# Reading side-chain swaps in a MarR minibinder

The target is the regulatory protein MarR from Microbacterium: MRSALLALRTLGDALDRMHGELGDDMAMNLTDLRALRMMVEWERRGTAVSPHELARHLRISTASTSKMIDRLVVAGHVERRPHPTDRRARVVVLTDHSRKTLYQHVGGHLDVMRGIARDYDETQLRYITEFMTRIARAVDPASGARAAEAPVVGDAVVERNESAIIVEVFDDTPTH

The starting binder has 69 residues: MSENLEFGKEAMEALLNAYRDELTPESYEFLSELIDDIIEEASEKGLDSQEDILVYFMYIWMMIYLFKN

Predicted complex (target, then binder):
């Protein structure tokens, strides 16, 4: 039991470290990564991301926001597009390059984990997943009756781009 | 949907719910919908081994860490 609890702590620390390493892999600072996260979340909900909303959410000036967007455009991570309902306004969208870079970072770790999982049979893997699921339920701050529902958000017409995020889960190509 | 994918969905949801207090409502909704999309695609492709399910579970765990506070 003691060695299993230490292993769970070690895994948690490694996941924290992986999050910190993403900025280095994408050549992005902490504020840039916060902008990336916001754009991913808002695009999934179909909500347009404007420079004004970036500045407000990130709690930075309009000037700093403009410089950040310019940097991300030059680096190929984002582009400006006309706002869908206000033709004089602009929105900021993630490029396919930015989505692929995020995916390659996560996908490299998943390839290693799949390689490890192949050392176990189906029954062993089932028990490992069940153990982790039971731990997750035991530490859940709310029993299942309080599971969150999707928040209600205003309608904005932006096409969802979910397929790029999912692709790496189903990519079975080994990585050396 | 197969029994294995039902198990996998429950496992990923339990994991997500354990981190609810460390997520914004927007991030929680995003990750919940991601789970549903993974299960739908896995069902369509017949990718429902316990290896696949553990990989889906680990993927959601890594995504939670990218979005938690």
């Amino acid at each position: 039991m003691r060695s299993a609890l230490l292993a769970l702590r070690t895994l948690g620390d490694a996941l924290d470290r992986m999050h910190g390493e993403l900025g280095d892999d994408m050549a992005m600072n902490l504020t840039d990564l916060r902008a990336l996260r916001m754009m991913v979340e808002w695009e999934r909900r179909g909500t347009a991301v404007s420079p004004h909303e970036l500045a407000r959410h990130l709690r930075i000036s309009t000037a700093s926001t403009s410089k950040m967007i310019d940097r991300l455009v030059v680096a190929g991570h984002v582009e400006r597009r006309p706002h869908p309902t206000d033709r004089r306004a602009r929105v900021v969208v993630l490029t396919d390059h930015s989505r692929k870079t995020l995916y390659q970072h996560v996908g490299g770790h998943l390839d290693v984990m799949r390689g490890i999982a192949r050392d176990y049979d189906e029954t062993q893997l089932r028990y490992i997943t069940e153990f982790m699921t039971r731990i997750a339920r035991a530490v859940d701050p709310a029993s299942g009756a309080r599971a969150a529902e999707a928040p209600v958000v205003g309608d904005a017409v932006v096409e969802r781009n979910e397929s790029a995020i999912i692709v790496e889960v189903f990519d079975d190509t080994p990585t050396h | 949907m197969s029994e294995n994918l039902e198990f996998g969905k429950e496992a990923m949801e339990a994991l997500l719910n354990a981190y609810r207090d460390e997520l914004t409502p927007e991030s929680y909704e995003f990750l919940s919908e991601l789970i549903d999309d993974i299960i739908e695609e896995a069902s369509e492709k017949g990718l429902d081994s316990q290896e696949d399910i553990l990989v889906y579970f680990m993927y959601i765990w890594m995504m939670i860490y990218l979005f938690k506070n």

At the starting site, the binder's third helix lays nonpolar side chains against target Leu11, Leu15, Leu110, Met113 and Met132, while its acidic residues pair with target Arg114 and Arg118. The first helix runs along target Arg126 to Arg137, and the second meets target Glu41, Arg44, Ile165 and Phe170.

All structures and outcomes here are computed predictions, unverified by measurement. Each variant is built on and compared with the incumbent, the best design so far.

## p.Ala11Thr and p.Glu26Trp

Binder Ala11, in the first helix, rests on target Thr133, and binder Glu26, in the second, grazes target Glu41. Would you call this pair of swaps a gain or a loss for predicted binding?

Result: Seemingly a loss. Binder Thr11 touches target Thr129 and Thr133, and binder Trp26 meets target His57 and Arg59. The binder shifts, gaining a salt bridge to target Arg45 but losing its Ser27 hydrogen bond to target Glu41. Neither swap can be blamed alone.

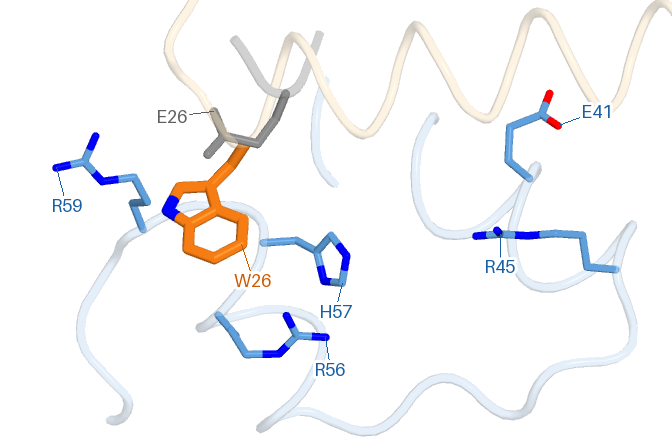
The p.Glu26Trp site, with the old side chain gray, the new one orange, and target residues including Glu41, His57 and Arg59 blue. Each close-up shows one of several predicted models, with close polar atoms joined by dashes; some don't hold up in repeat predictions, and the text doesn't count them.

## p.Tyr65Glu

Binder Tyr65, in the third helix, lies against target Leu15 and Asp16, with a backbone hydrogen bond to target His19. Is the variant predicted to bind less well than the incumbent?

Result: No, about as well, and the starting design stays. The glutamate still touches target Leu15, but brings like charge near target Asp16, which loses its salt bridge with binder Lys68. The contacts do not explain why this costs so little.

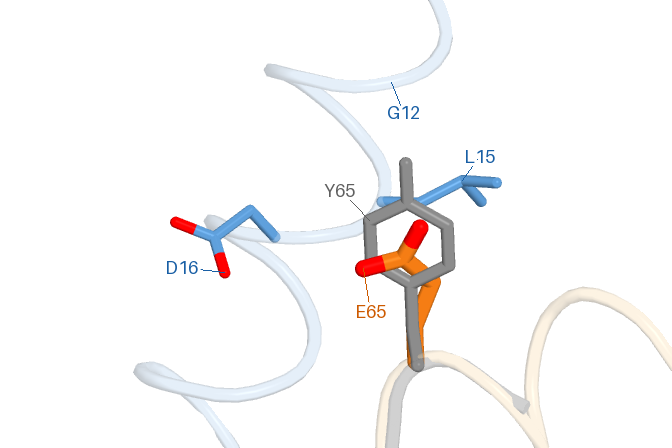
The p.Tyr65Glu site with target Gly12, Leu15 and Asp16.

## p.Asn69Glu

Asn69, the binder's last residue, has no lasting contact with the target. Is p.Asn69Glu tolerated without loss of predicted affinity?

Result: Yes, predicted affinity even improves, and the swap is carried forward. Binder Glu69 finds no steady partner either, so direct contacts cannot explain the gain. Longer-range attraction to the site's arginines is one possibility.

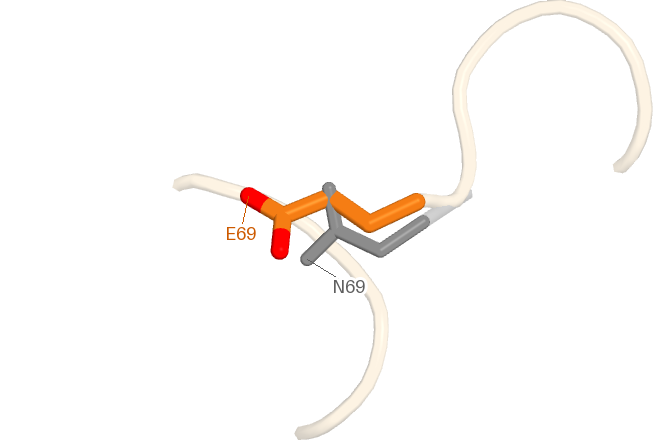
The p.Asn69Glu site, with no target residue near enough to draw.

## p.Asp37Ser

Binder Asp37, in the second helix, forms a salt bridge with target Arg44. Is the swap's effect on modelled affinity enhancing, neutral or detrimental?

Result: Neutral, so the incumbent stands. The serine hydrogen-bonds to the same arginine, suggesting that an uncharged polar contact serves about as well as a charge pair here.

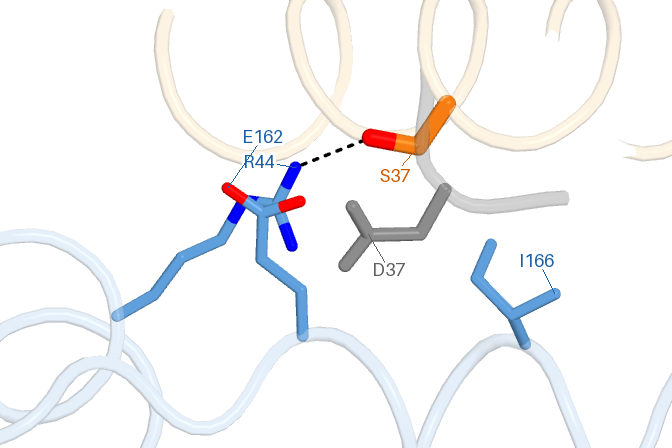
The p.Asp37Ser site with target Arg44, Glu162 and Ile166.

## p.Leu54Gly

Binder Leu54, in the third helix, only brushes target Ala117, Leu125 and Thr129. What does p.Leu54Gly do to predicted affinity?

Result: It lowers it sharply, and the variant cannot be placed reliably on the target. Glycine has no side chain and favors helices poorly. The leucine may therefore support the binder's own fold, or fill more of the interface than its light contacts suggest.

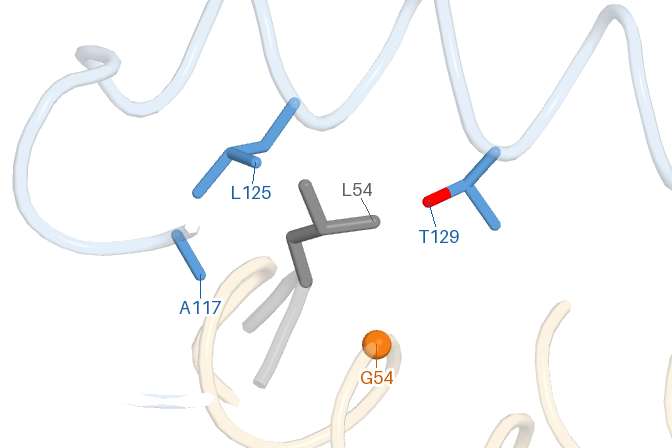
The p.Leu54Gly site with target Ala117, Leu125 and Thr129.

## p.Tyr59Ile

Binder Tyr59, midway along the third helix, sits against target Val106 and Leu110. True or false: p.Tyr59Ile strengthens predicted binding.

Result: False; predicted binding weakens. The isoleucine keeps both neighbors and adds target Tyr103 and Gly107, so touching more residues is no guarantee of improvement. Elsewhere, binder Glu29 and Asp37 lose salt bridges to target Arg45 and Arg44, respectively, while binder Glu26 gains one to target Arg45. The aromatic ring may help seat the whole binder.

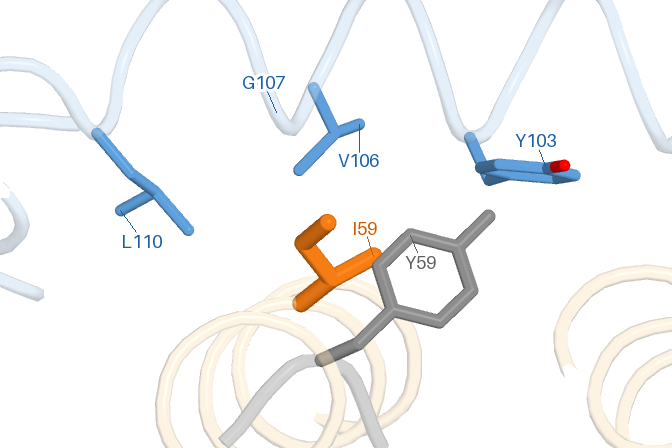
The p.Tyr59Ile site with target Tyr103, Val106, Gly107 and Leu110.

## p.Tyr59Leu

The same binder tyrosine, resting on target Val106 and Leu110, now becomes leucine. In your view, is this a gain or a loss for predicted binding?

Result: Seemingly a loss. The leucine reaches only target Leu110, and binder Glu29 again loses its bridge to target Arg45. Both aliphatic replacements fall short, which suggests that tyrosine's shape or hydroxyl matters beyond simple hydrophobicity.

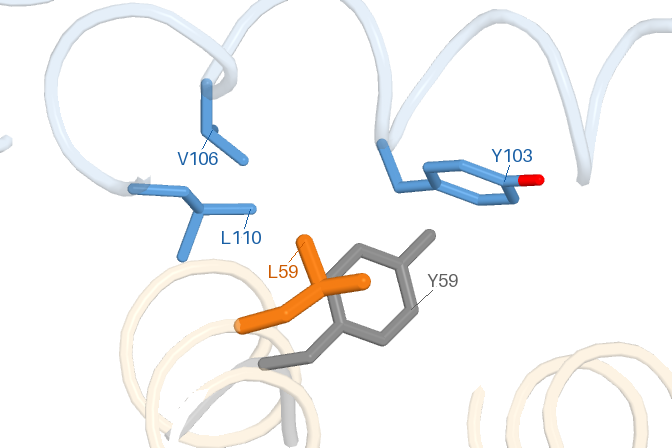
The p.Tyr59Leu site with target Tyr103, Val106 and Leu110.

## p.Met58Lys

Binder Met58, in the third helix, nestles against target Met113. Is the lysine variant expected to bind less well than the incumbent?

Result: Yes, far less well, and no trustworthy model of the complex emerges. Lysine is long and flexible like methionine, but it would probably have to shed water and bury its charge among nonpolar side chains.

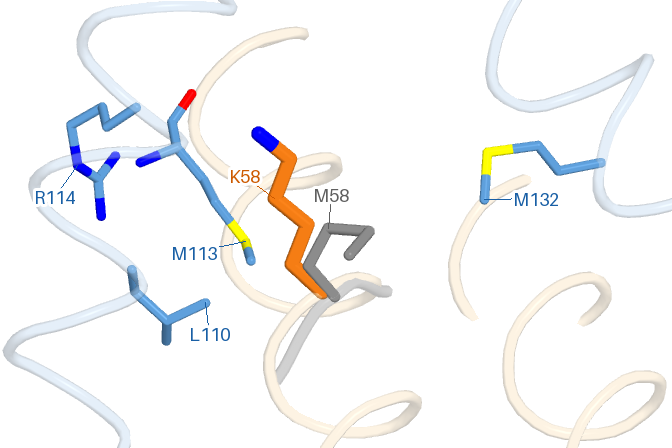
The p.Met58Lys variant laid onto the incumbent's pose, with target Leu110, Met113, Arg114 and Met132.

## p.Met63Glu

Binder Met63, farther along the third helix, touches target Tyr103. Is p.Met63Glu tolerated without loss of predicted affinity?

Result: Yes, predicted affinity even rises, and this variant becomes the incumbent. The glutamate forms a salt bridge with target Arg37, the likely source of the gain. The binder also shifts, bringing its Thr24 against target Arg59 and its Glu26 against target His57 and Arg59, while giving up some contacts with target Val40, Glu41 and Arg45. That repositioning may contribute too.

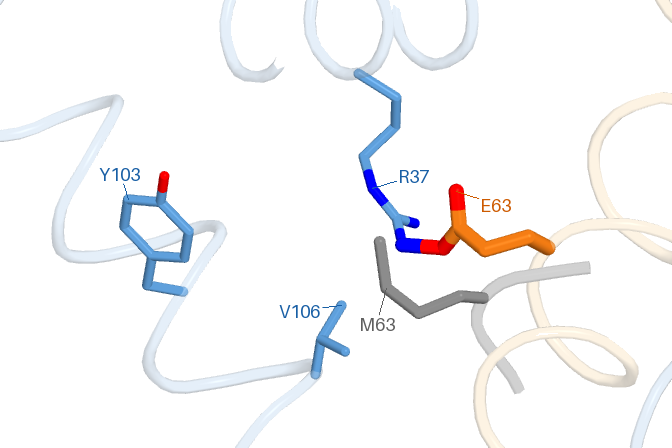
The p.Met63Glu site with target Arg37, Tyr103 and Val106.

## p.Asp37Ser alongside binder Glu63

In the shifted complex, binder Asp37 pairs with target Arg45 but lies near the like charge of target Glu41. How would you classify the swap's effect on modelled affinity now: enhancing, neutral or detrimental?

Result: Neutral, and the aspartate stays. The serine hydrogen-bonds to target Glu41. Relief from repulsion plausibly offsets the lost salt bridge.

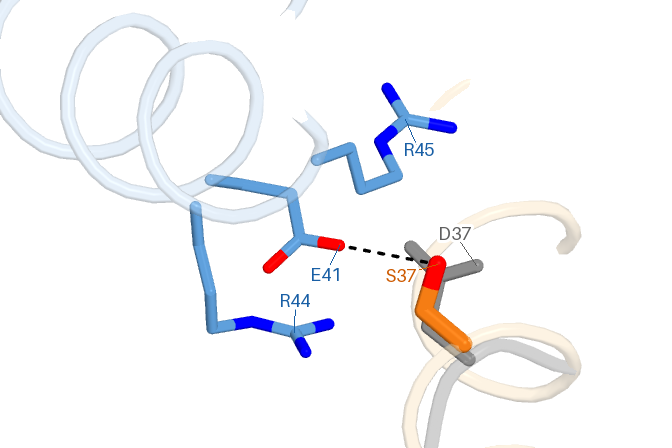
The p.Asp37Ser site with target Glu41, Arg44 and Arg45.

## p.Ala11Leu and p.Phe57Tyr

Binder Ala11 contacts target Thr133, and binder Phe57, in the third helix, contacts the adjacent Met132. What do these swaps do to predicted affinity?

Result: They lower it greatly. The leucine adds contact with target Thr129, and the tyrosine keeps target Met132 while hydrogen-bonding to Thr133. Binder Glu3, however, loses its salt bridge to target Arg126. These changes hardly explain so large a drop. Enlarging both side chains may crowd the patch, though their separate effects are unknown.

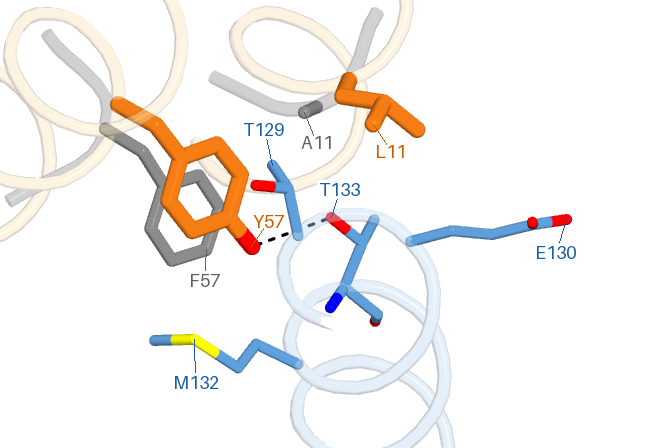
The p.Ala11Leu and p.Phe57Tyr sites with target Thr129, Glu130, Met132 and Thr133.

## p.Leu15Glu and p.Leu66Ser

Binder Leu15, in the first helix, skims target Ala136. Binder Leu66, in the third, fits among target His19, Leu33, Arg34 and Arg37, with a backbone hydrogen bond to Arg34. True or false: the swaps strengthen predicted binding.

Result: False; predicted binding is far weaker. The serine keeps the backbone bond and hydrogen-bonds to target His19 and Arg37, but no longer fills the space beside target Leu33. The glutamate scarcely reaches target Met132 and Ala136. Lost nonpolar packing, a poorly placed charge, or both could be responsible.

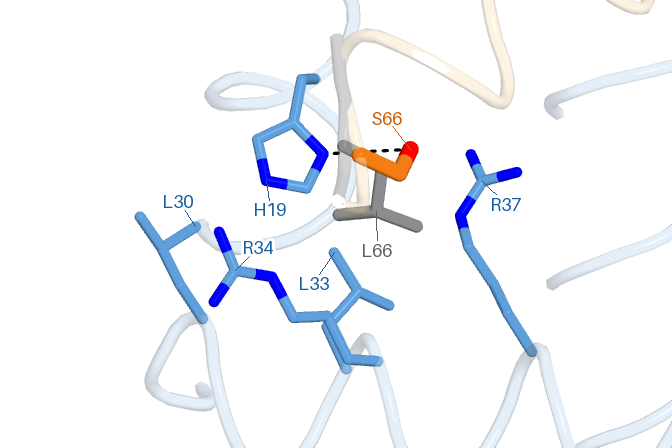
The p.Leu66Ser site with target His19, Leu30, Leu33, Arg34 and Arg37.

## p.Leu54Glu and p.Val55Asn

Binder Leu54 lightly contacts target Ala117, Leu125, Ile128, Thr129 and Met132, while its neighbor Val55 leans on target Leu110 and Arg114. Would you judge this variant a gain or a loss for predicted binding?

Result: Seemingly a heavy loss, with no dependable bound arrangement. Both swaps put polar groups against a largely nonpolar surface. The outcome agrees with the glycine variant in suggesting a need for hydrophobic bulk at binder position 54, although the asparagine may share the blame.

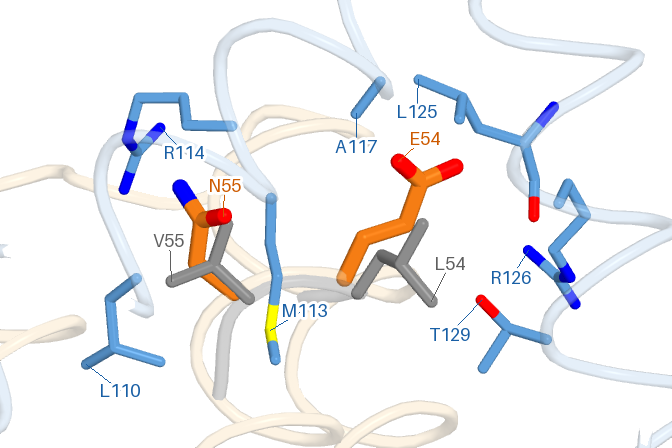
The p.Leu54Glu and p.Val55Asn variant laid onto the incumbent's pose, with target residues including Leu110, Arg114, Ala117 and Leu125.

## p.Glu22Arg and p.Tyr65Arg

Binder Glu22, in the first helix, has no stable partner on the target, and binder Tyr65 covers target Gly12, Leu15 and Asp16. Is this variant predicted to bind less well than the incumbent?

Result: No, it is predicted to bind better, and both swaps are kept. Binder Arg22 forms salt bridges with target Asp171 and Asp172 and hydrogen-bonds to the backbone of target Phe170. Binder Arg65 preserves the tyrosine's packing, hydrogen-bonds to the backbone of target Gly12, and pairs with target Asp16 and Asp172. Charge complementarity probably explains the gain, but neither arginine can be credited alone.

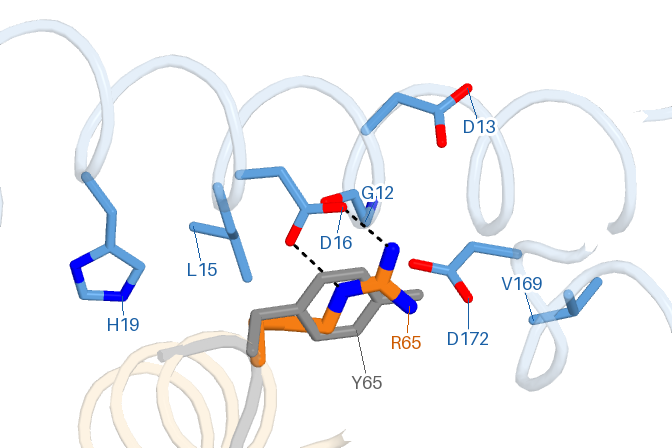
The p.Tyr65Arg site with target residues including Gly12, Leu15, Asp16 and Asp172.

## p.Glu51His and p.Leu66Gln

Binder Glu51, early in the third helix, forms salt bridges with target Arg114 and Arg118. Binder Leu66 sits among target His19, Leu30, Leu33, Arg34 and Arg37. Are the swaps tolerated without loss of predicted affinity?

Result: No, predicted affinity falls. The histidine trades the salt bridges for hydrogen bonds to target Glu122 and the backbone of target Ala117 and Tyr120. The glutamine bonds to the backbone of target Leu33 but retains packing only with target His19. Binder Arg65 also loses its bridge to target Asp172. The new hydrogen bonds apparently fail to repay these losses.

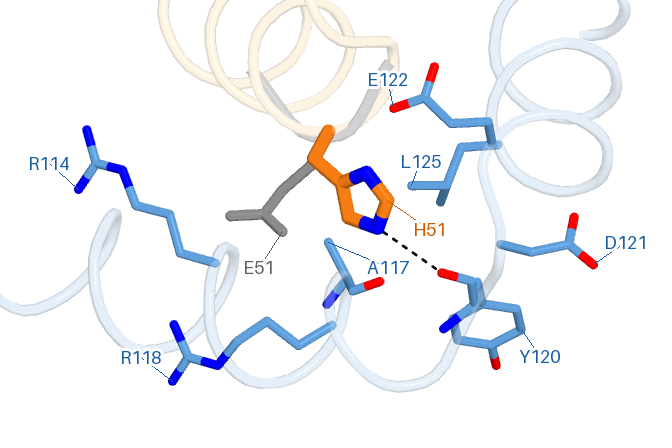
The p.Glu51His site with target residues including Arg114, Ala117, Arg118, Tyr120 and Glu122.

## p.Arg65His and p.Leu66Glu

Binder Arg65 pairs with target Asp16 and Asp172, and binder Leu66 occupies the pocket that includes target Leu30 and Leu33. Is the combined effect on modelled affinity enhancing, neutral or detrimental?

Result: Strongly detrimental. The histidine touches target Leu15 and hydrogen-bonds to target Asp16, but the arginine's salt bridges vanish. The glutamate gains a bridge to target Arg37 while losing contact with target Leu30. Weaker charge pairing and an acid in a partly nonpolar pocket may both contribute.

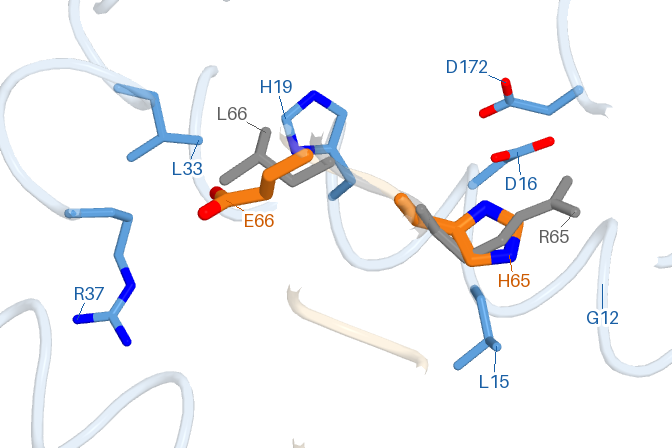
The p.Arg65His and p.Leu66Glu sites with target residues including Asp16, His19, Leu33, Arg37 and Asp172.

## What this target wants from a binder

The best design overall carries p.Glu22Arg, p.Met63Glu, p.Tyr65Arg and p.Asn69Glu, and is predicted to bind far better than the starting one. Its sequence is: MSENLEFGKEAMEALLNAYRDRLTPESYEFLSELIDDIIEEASEKGLDSQEDILVYFMYIWMEIRLFKE

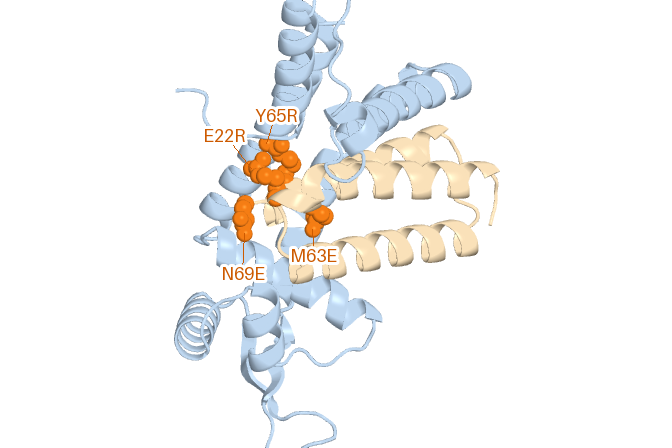
The whole final complex, with the target pale blue, the binder pale orange, and side chains that differ from the start as orange spheres.

The predictions favor an interface built around the binder's third helix, with nonpolar Leu54 and Met58 facing the target surface around Leu125 and Met113, and tyrosine rather than an aliphatic residue at position 59. Leucine also appears preferable at binder position 66, although every replacement there comes with a second swap.

Around this core, they favor matched charges: binder Glu63 against target Arg37, binder Arg22 and Arg65 together against target Asp16, Asp171 and Asp172, and probably binder Glu51 against target Arg114 and Arg118. Glutamate at binder position 69 helps without a steady contact, while position 37 accepts aspartate or serine about equally.

The predictions disfavor glycine at binder position 54, charged groups in the nonpolar core, and enlarging positions 11 and 57 together. They also suggest keeping established hydrophobic packing rather than trading it for new hydrogen bonds.